The binder covered a surface made of loops and the edges of helices, where exposed prolines and a tryptophan lay among polar and charged side chains. This surface belonged to a thioredoxin domain-containing protein from the Patescibacteria group, and the binder was a helical miniprotein of 88 residues.

Target sequence: MALLEFYGETCPHCVEMMPIIDKLIAEGVAIEKLEVWNNEENAKKMNEVNQNRCPGVPFFLNTKSDQWICGGTDEATLRLWAAGEKIQN

Starting binder: SKKNILFYLSLLKNKPIKSKKEFLRLMEEFLRELKKYASDSIYKEARFIKLMAEFADNFEDYLEAVREQVLDDLEEELEEDLRRRARR

Modelled complex:
């Protein structure tokens, strides 16, 4: 609920991120995945929270810390994001 | 046709587009061609781009961002898709 990934099912950068996201979820990190290429309701939600920060997917938002990542990233940055730690935008 | 697809994409990337309405009209033509000749994945990505443009509060900022961060990647994906389909 606090940790959101907006993604497209067949988006190349999103597909590249899936192993990392699956690993974090398996470790107990509560990431909610919201597919936006096939789901208009989820695309509307992305727009509502995006604040013009990311023109596409993947888009990662920590709703508690307001930390975000636009585009693909590495595991270390994603872990900082999930923890609400300072990251570079 | 495949030539029409690349033509519309070139317009989306490079044409001086003055309004959201003009962008959406070009996107409609692009989507029509994609539905006929491109993979479902490419069509869905383009449809999402159109939807994001419809939602954009500041169209000029959106256009600049999507041209810089999205449309070049889409072009690479599309060219590969059309090559795969042509090999048949």
């Amino acid at each position: 609920m606090a940790l959101l990934e907006f993604y497209g099912e067949t988006c190349p950068h999103c597909v590249e991120m899936m192993p990392i996201i699956d690993k974090l979820i398996a470790e107990g990190v509560a990431i909610e995945k919201l597919e936006v290429w096939n789901n208009e309701e989820n695309a509307k939600k992305m727009n509502e929270v995006n604040q013009n920060r990311c023109p596409g997917v993947p888009f990662f938002l920590n709703t508690k810390s307001d930390q975000w990542i636009c585009g693909g990233t590495d595991e270390a940055t994603l872990r900082l994001w999930a923890a609400g730690e300072k990251i570079q935008n | 046709s495949k030539k029409n697809i690349l033509f519309y994409l070139s317009l989306l990337k490079n044409k001086p587009i003055k309004s959201k309405k003009e962008f959406l009209r070009l996107m409609e033509e692009f989507l029509r061609e994609l539905k006929k000749y491109a993979s479902d994945s490419i069509y869905k990505e383009a449809r999402f781009i159109k939807l994001m443009a419809e939602f954009a509060d500041n169209f000029e900022d959106y256009l600049e961002a999507v041209r810089e961060q999205v449309l070049d990647d889409l072009e690479e994906e599309l060219e590969e898709d059309l090559r795969r389909r042509a090999r048949r």

Every structure was computed, and every effect rested on a structure prediction model's score for the interface, not on measurement.

At the start, the binder's third helix set Phe48 against target Val36, Trp37, Ala43, Met46 and Val57, while its fourth helix gathered Ala65, Gln69 and Val70 around target Pro55. Each round mutated the working design, meaning the best binder up to that point.

Round 1 introduced Asp61Glu+Gln69His in the fourth helix, where Asp61 had no steady partner and Gln69 rested on target Pro55. Predicted affinity rose, and both mutations were kept. His69 stayed on the proline, and Glu61 just reached target Asn52. Elsewhere, binder Arg47 gained a hydrogen bond to the backbone of target Trp37, and binder Met52 met target Asn47. The longer acid or the flat imidazole ring may have improved the fit, but their contributions could not be separated.

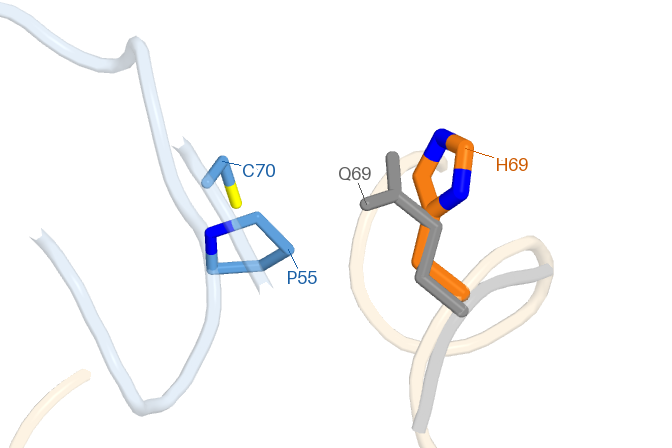
Gln69His is shown beside target Pro55 and Cys70, with the old side chain gray, the new one orange and target residues blue. Dashes in these pictures mark polar contacts in a single prediction; the text counts only contacts that most of the models share.

In round 2, Glu45Ile+Ala65Met changed a third-helix residue lying against target Trp37 and a fourth-helix residue lying against target Pro55. The variant was far inferior by the score and could not be placed on the target with confidence. Methionine plausibly needed more room than the alanine methyl had occupied, although the branched isoleucine could also have been responsible.

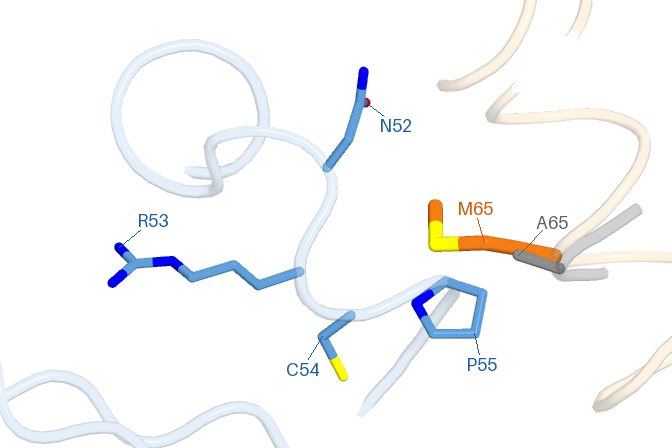
Ala65Met is shown with target Asn52, Arg53, Cys54 and Pro55.

Round 3 made Arg47Ile, replacing the third-helix arginine that hydrogen-bonded to the backbone of target Trp37. This variant was superior by the score and became the working design. Ile47 had no steady target contact, and binder Ser41 and Lys44 lost their hydrogen bonds to target Thr10 and Asn38. In exchange, binder Phe48 reached target Gly56, binder Met52 met target Pro55, and binder Asp57 hydrogen-bonded to target Asn52. The benefit seemed indirect, perhaps a shift in seating that traded exposed hydrogen bonds for closer central packing.

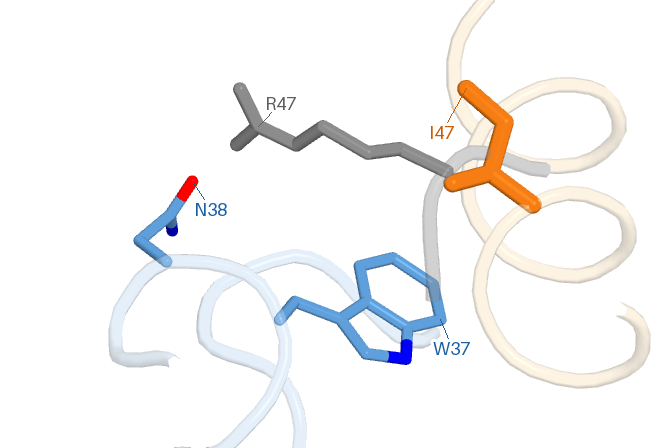
Arg47Ile is shown near target Trp37 and Asn38.

Ala56His, in round 4, altered a binder loop residue that only grazed target Asn47 and Asn52. Predicted affinity fell sharply. No reliable complex emerged, so contacts offered no explanation, but a bulky ring may have crowded the target or disturbed the turn between the two binding helices.

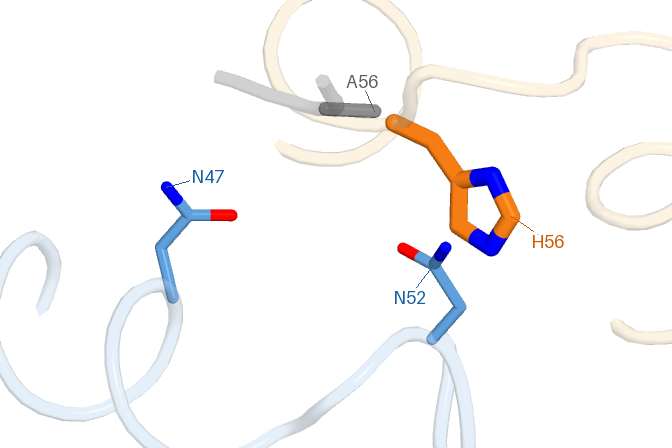
Ala56His is shown with target Asn47 and Asn52.

Round 5 tried Phe55Asn+Val70Ala. Phe55, at the end of the third helix, lay across target Ala43, Lys44 and Asn47, and Val70 touched target Pro55. The pair was far inferior by the score, and its binding position was uncertain. Both mutations removed nonpolar surface, one from each helix, and either loss might have been enough.

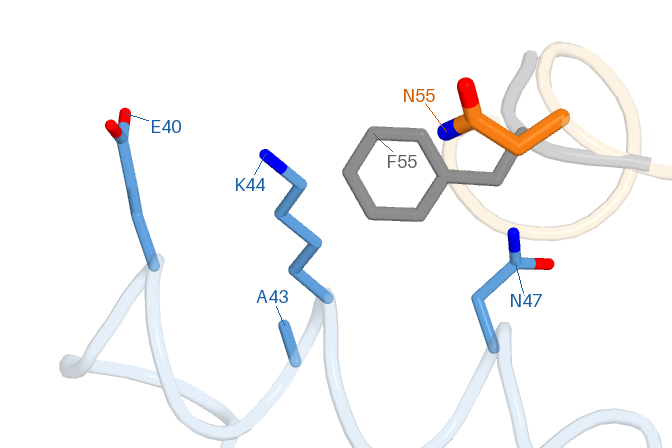
Phe55Asn is shown facing target Glu40, Ala43, Lys44 and Asn47.

In round 6, Val70Phe alone enlarged that same neighbor of target Pro55. A steep fall in predicted affinity followed, with no dependable arrangement of the two chains. Since the position stayed hydrophobic, the likely difficulty was shape: a space suited to valine need not admit a phenyl ring.

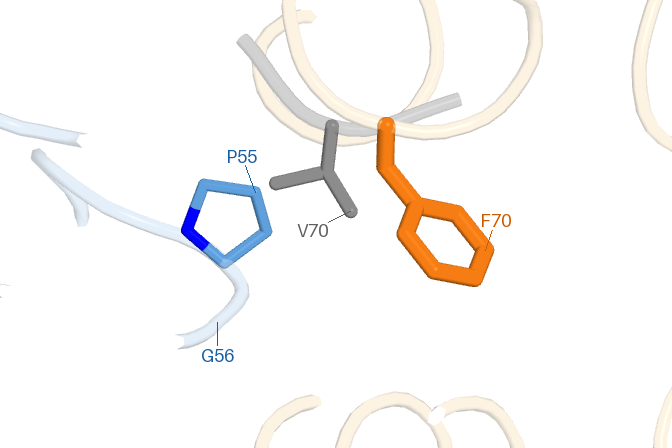
Val70Phe is shown beside target Pro55 and Gly56.

Round 7 brought Tyr8Phe+Phe55Asp. Tyr8, in the first helix, had no steady target contact, whereas Phe55 covered target Ala43, Lys44 and Asn47. By the score, the result was far inferior. Phe8 stayed out of the interface and Asp55 merely brushed target Asn47, though binder Met52 gained target Met46 and binder Glu77 gained target Pro12 and His13. Lost aromatic packing and a negative charge near target Glu40 were the likeliest causes, but an effect of Tyr8Phe was not excluded.

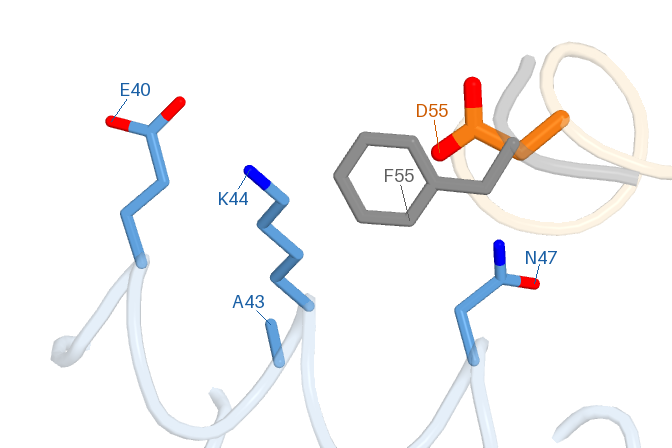
Phe55Asp is shown with target Glu40, Ala43, Lys44 and Asn47.

Phe55Leu+His69Glu, in round 8, replaced the same phenylalanine along with His69, which by then lay against target Trp68 and Cys70. Predicted affinity fell a long way, and the model found no convincing placement. Leucine preserved nonpolar character, while glutamate exchanged a ring for a charge and was arguably the harsher change, though the pair could not settle this.

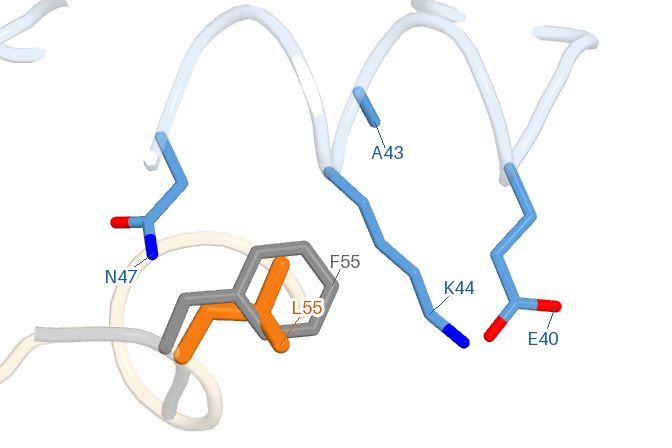
Phe55Leu is shown opposite target Glu40, Ala43, Lys44 and Asn47.

Round 9 made Glu61Asp+Tyr62Leu in the fourth helix. Glu61 had both leaned on and hydrogen-bonded to target Asn52, and Tyr62 had contacted target Pro55. The variant proved far inferior by the score. Asp61 scarcely reached the asparagine, while Leu62 still met the proline. The shorter acid apparently could not span the hydrogen bond, and leucine may have been a poorer partner for proline than an aromatic face.

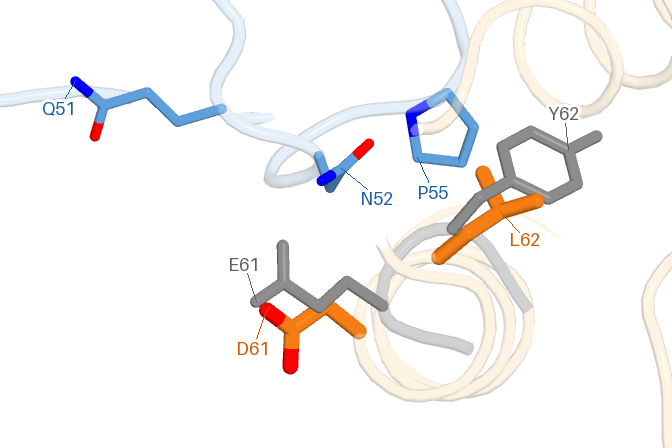
Glu61Asp+Tyr62Leu is shown with target Gln51, Asn52 and Pro55.

In round 10, Asn58Glu changed a binder loop residue in faint contact with target Asn52. Predicted affinity fell heavily, and the docking became uncertain. So slight a contact did not explain the loss. Asparagine may have supported the turn, or another acid may have been unwelcome beside binder Asp57 and Glu61.

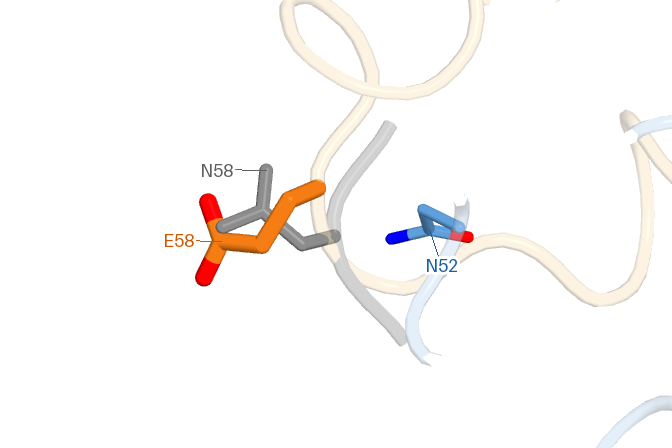
Asn58Glu is shown near target Asn52.

Round 11 tested Phe55Ser alone, removing the ring that rested on target Ala43, Lys44 and Asn47. It was inferior by the score, though less drastically than the earlier pairs involving this position. Ser55 kept only a glancing contact with target Asn47, while binder Met52 gained target Met46 and binder Glu77 gained target Pro12 and His13. Serine was probably too short to engage this target helix usefully.

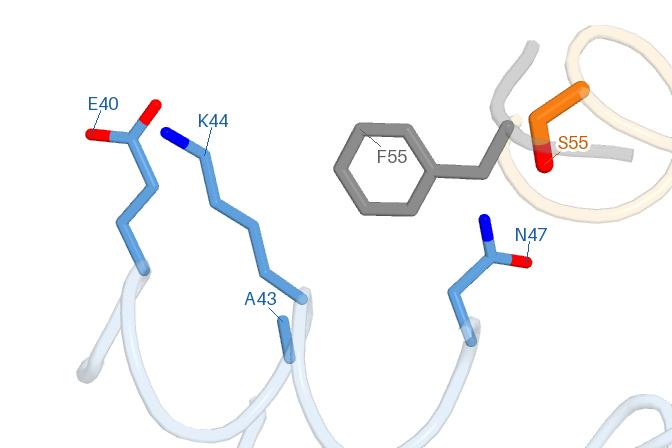
Phe55Ser is shown with target Glu40, Ala43, Lys44 and Asn47.

Round 12 introduced Phe48Val+Glu77Ala. Phe48 sat among target Val36, Trp37, Met46, Gly56 and Val57, and Glu77, in the fourth helix, hydrogen-bonded to target His13. There was a large fall in predicted affinity, and no trustworthy complex. Valine presumably could not fill the hydrophobic hollow, and the alanine side chain could not accept a hydrogen bond, but the share of each loss was unknown.

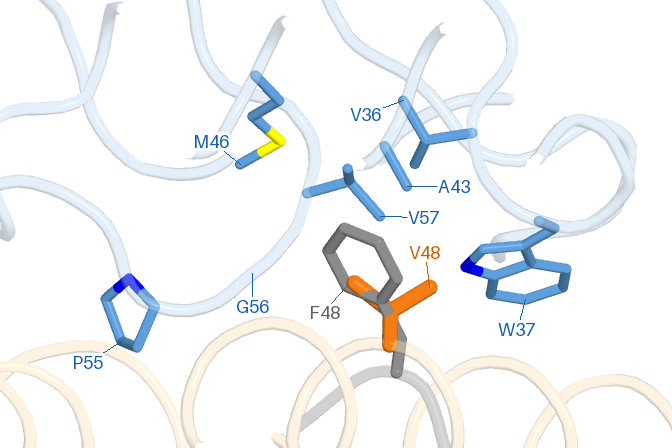
Phe48Val is shown among target Val36, Trp37, Ala43, Met46, Pro55, Gly56 and Val57.

Asp57Asn+Glu61Ala, in round 13, altered the loop and fourth-helix acids that both hydrogen-bonded to target Asn52. The pair was far inferior by the score. Asn57 retained its hydrogen bond, whereas Ala61 only touched the target asparagine. As in round 9, the decline accompanied loss of the bond from position 61, suggesting that it mattered, although removing two negative charges could also have contributed.

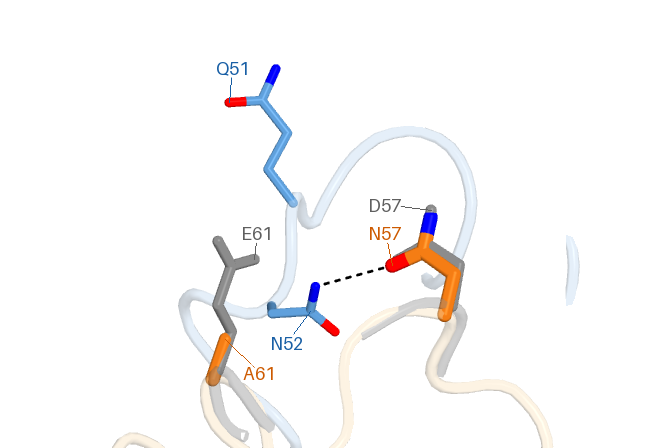
Asp57Asn+Glu61Ala is shown beside target Gln51 and Asn52.

Round 14 made Phe55Arg, exchanging the ring on target Ala43, Lys44 and Asn47 for a long, positively charged side chain. Predicted affinity rose, and the mutation was carried forward. Arg55 gave up the old packing and formed a salt bridge with target Glu40. Binder Ser41, Met52 and Val70 also gained contacts with target Thr10, Met46 and Gly56, respectively. Charge pairing apparently outweighed the lost ring, a reading consistent with the poorer variants carrying serine, asparagine, leucine or aspartate, none of which offered a ring or a positive charge.

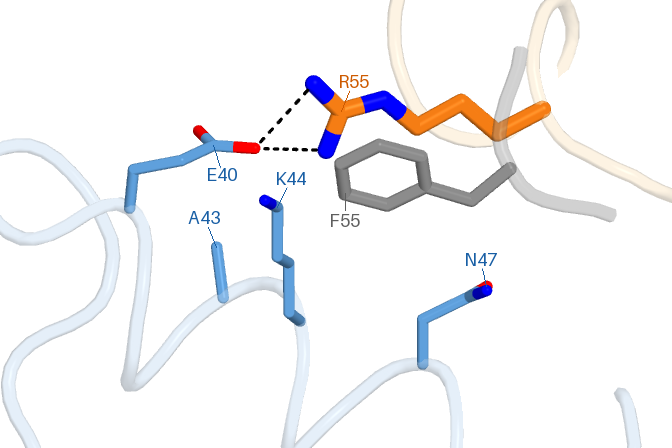
Phe55Arg is shown with target Glu40, Ala43, Lys44 and Asn47.

In round 15, His69Glu alone replaced the imidazole lying against target Trp68 and Cys70. The variant was far inferior by the score and had no well-defined position on the target. A carboxylate probably suited this aromatic and sulfur-containing patch poorly. The mutation might therefore have accounted for round 8 as well, leaving the effect of Leu55 unresolved.

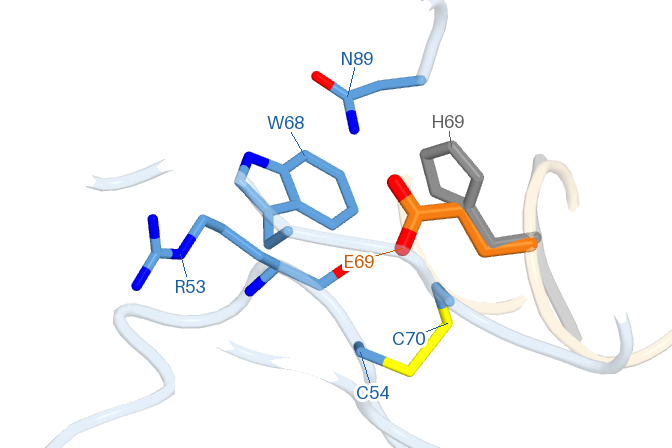
His69Glu, overlaid on the working design's pose, is shown with target Arg53, Cys54, Trp68, Cys70 and Asn89.

Round 16 tried Leu6Lys+Leu51Lys, in the first and third helices, where neither leucine had a steady target contact. The pair was superior by the score and joined the working design. Lys6 remained out of contact, and Lys51 came just within reach of target Glu40. Extra positive charge near that acid, or a more polar binder surface, may have helped, but the contacts explained little.

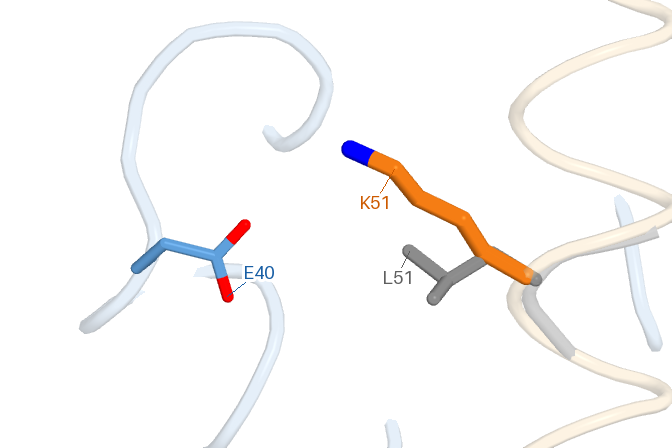
Leu51Lys is shown near target Glu40.

Glu45Gln+Ala65Tyr, in round 17, changed the binder residues resting on target Trp37 and Pro55, respectively. Predicted affinity fell steeply, and the binder could not be confidently positioned. Together with round 2, this suggested little room for a large side chain at position 65. Both rounds also removed binder Glu45, however, so a need for that acid remained possible.

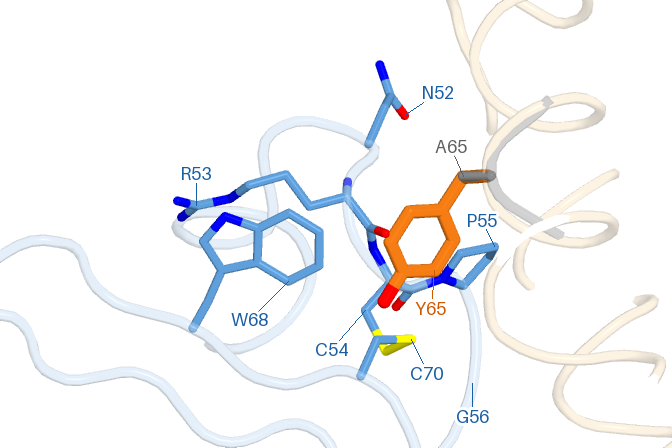
Ala65Tyr, overlaid on the working design's pose, is shown with target Asn52 through Gly56, Trp68 and Cys70.

Round 18 reversed two fourth-helix charges with Glu76Arg+Glu77Arg. Glu76 had touched target His13, while Glu77 had lain against target Pro12 and His13 and hydrogen-bonded to both the backbone and side chain of the histidine. By the score, the variant was far inferior. Arg76 lost steady contact and Arg77 only skimmed the histidine. Binder Lys51 gained a salt bridge to target Glu40, and binder Met52 and Arg55 met target Asn47, but binder Ser41, Phe48 and Met52 lost target Thr10, Val57 and Pro55, respectively. Arginine, a hydrogen-bond donor, could not replace a carboxylate as an acceptor, which likely loosened this end of the interface.

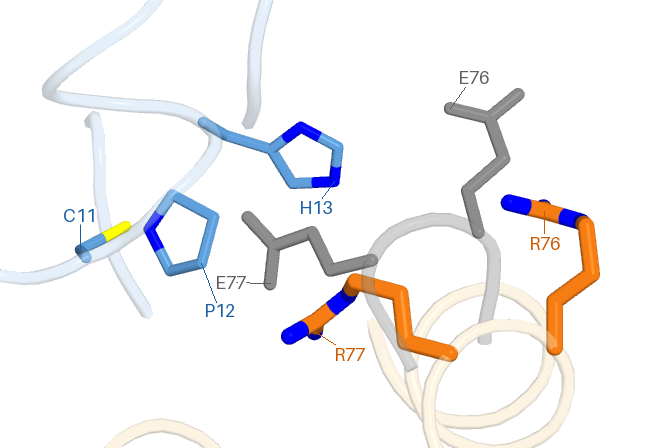
Glu76Arg+Glu77Arg is shown with target Cys11, Pro12 and His13.

The best design overall came from round 16 and carried Leu6Lys+Arg47Ile+Leu51Lys+Phe55Arg+Asp61Glu+Gln69His. It was far superior to the starting binder by the score, and its interface was predicted with confidence.

Final binder: SKKNIKFYLSLLKNKPIKSKKEFLRLMEEFLRELKKYASDSIYKEAIFIKKMAERADNFEEYLEAVREHVLDDLEEELEEDLRRRARR

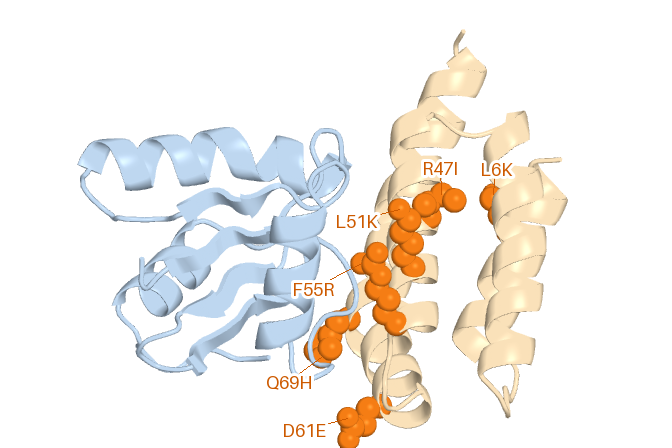
The whole final complex is shown with the target pale blue, the binder pale orange and the side chains that differ from the start as orange spheres.

The predictions favored a binder with a closely fitted nonpolar center. Binder Phe48 supplied a large ring to the hollow beside target Trp37, with binder Met52 bridging target Met46 and Pro55. Binder Tyr62, Ala65, Val66 and Val70 surrounded that proline with one aromatic and several compact side chains, and binder His69 laid a ring against target Trp68 and Cys70.

Around this center, the predictions favored polar groups of matching charge and reach: arginine at binder position 55 for target Glu40, hydrogen-bonding partners at 57 and 61 for target Asn52, and acids at 76 and 77 for target His13. At binder position 47, isoleucine was preferred even at the cost of peripheral hydrogen bonds.

Single mutations argued against bulky rings at binder positions 56 and 70, glutamate at 58 or 69, and serine at 55. Paired mutations argued, less conclusively, against enlarging binder Ala65 or replacing Glu45, shrinking Phe48, Glu61, Tyr62 or Val70, placing an acid opposite target Glu40, and presenting positive charges to target His13.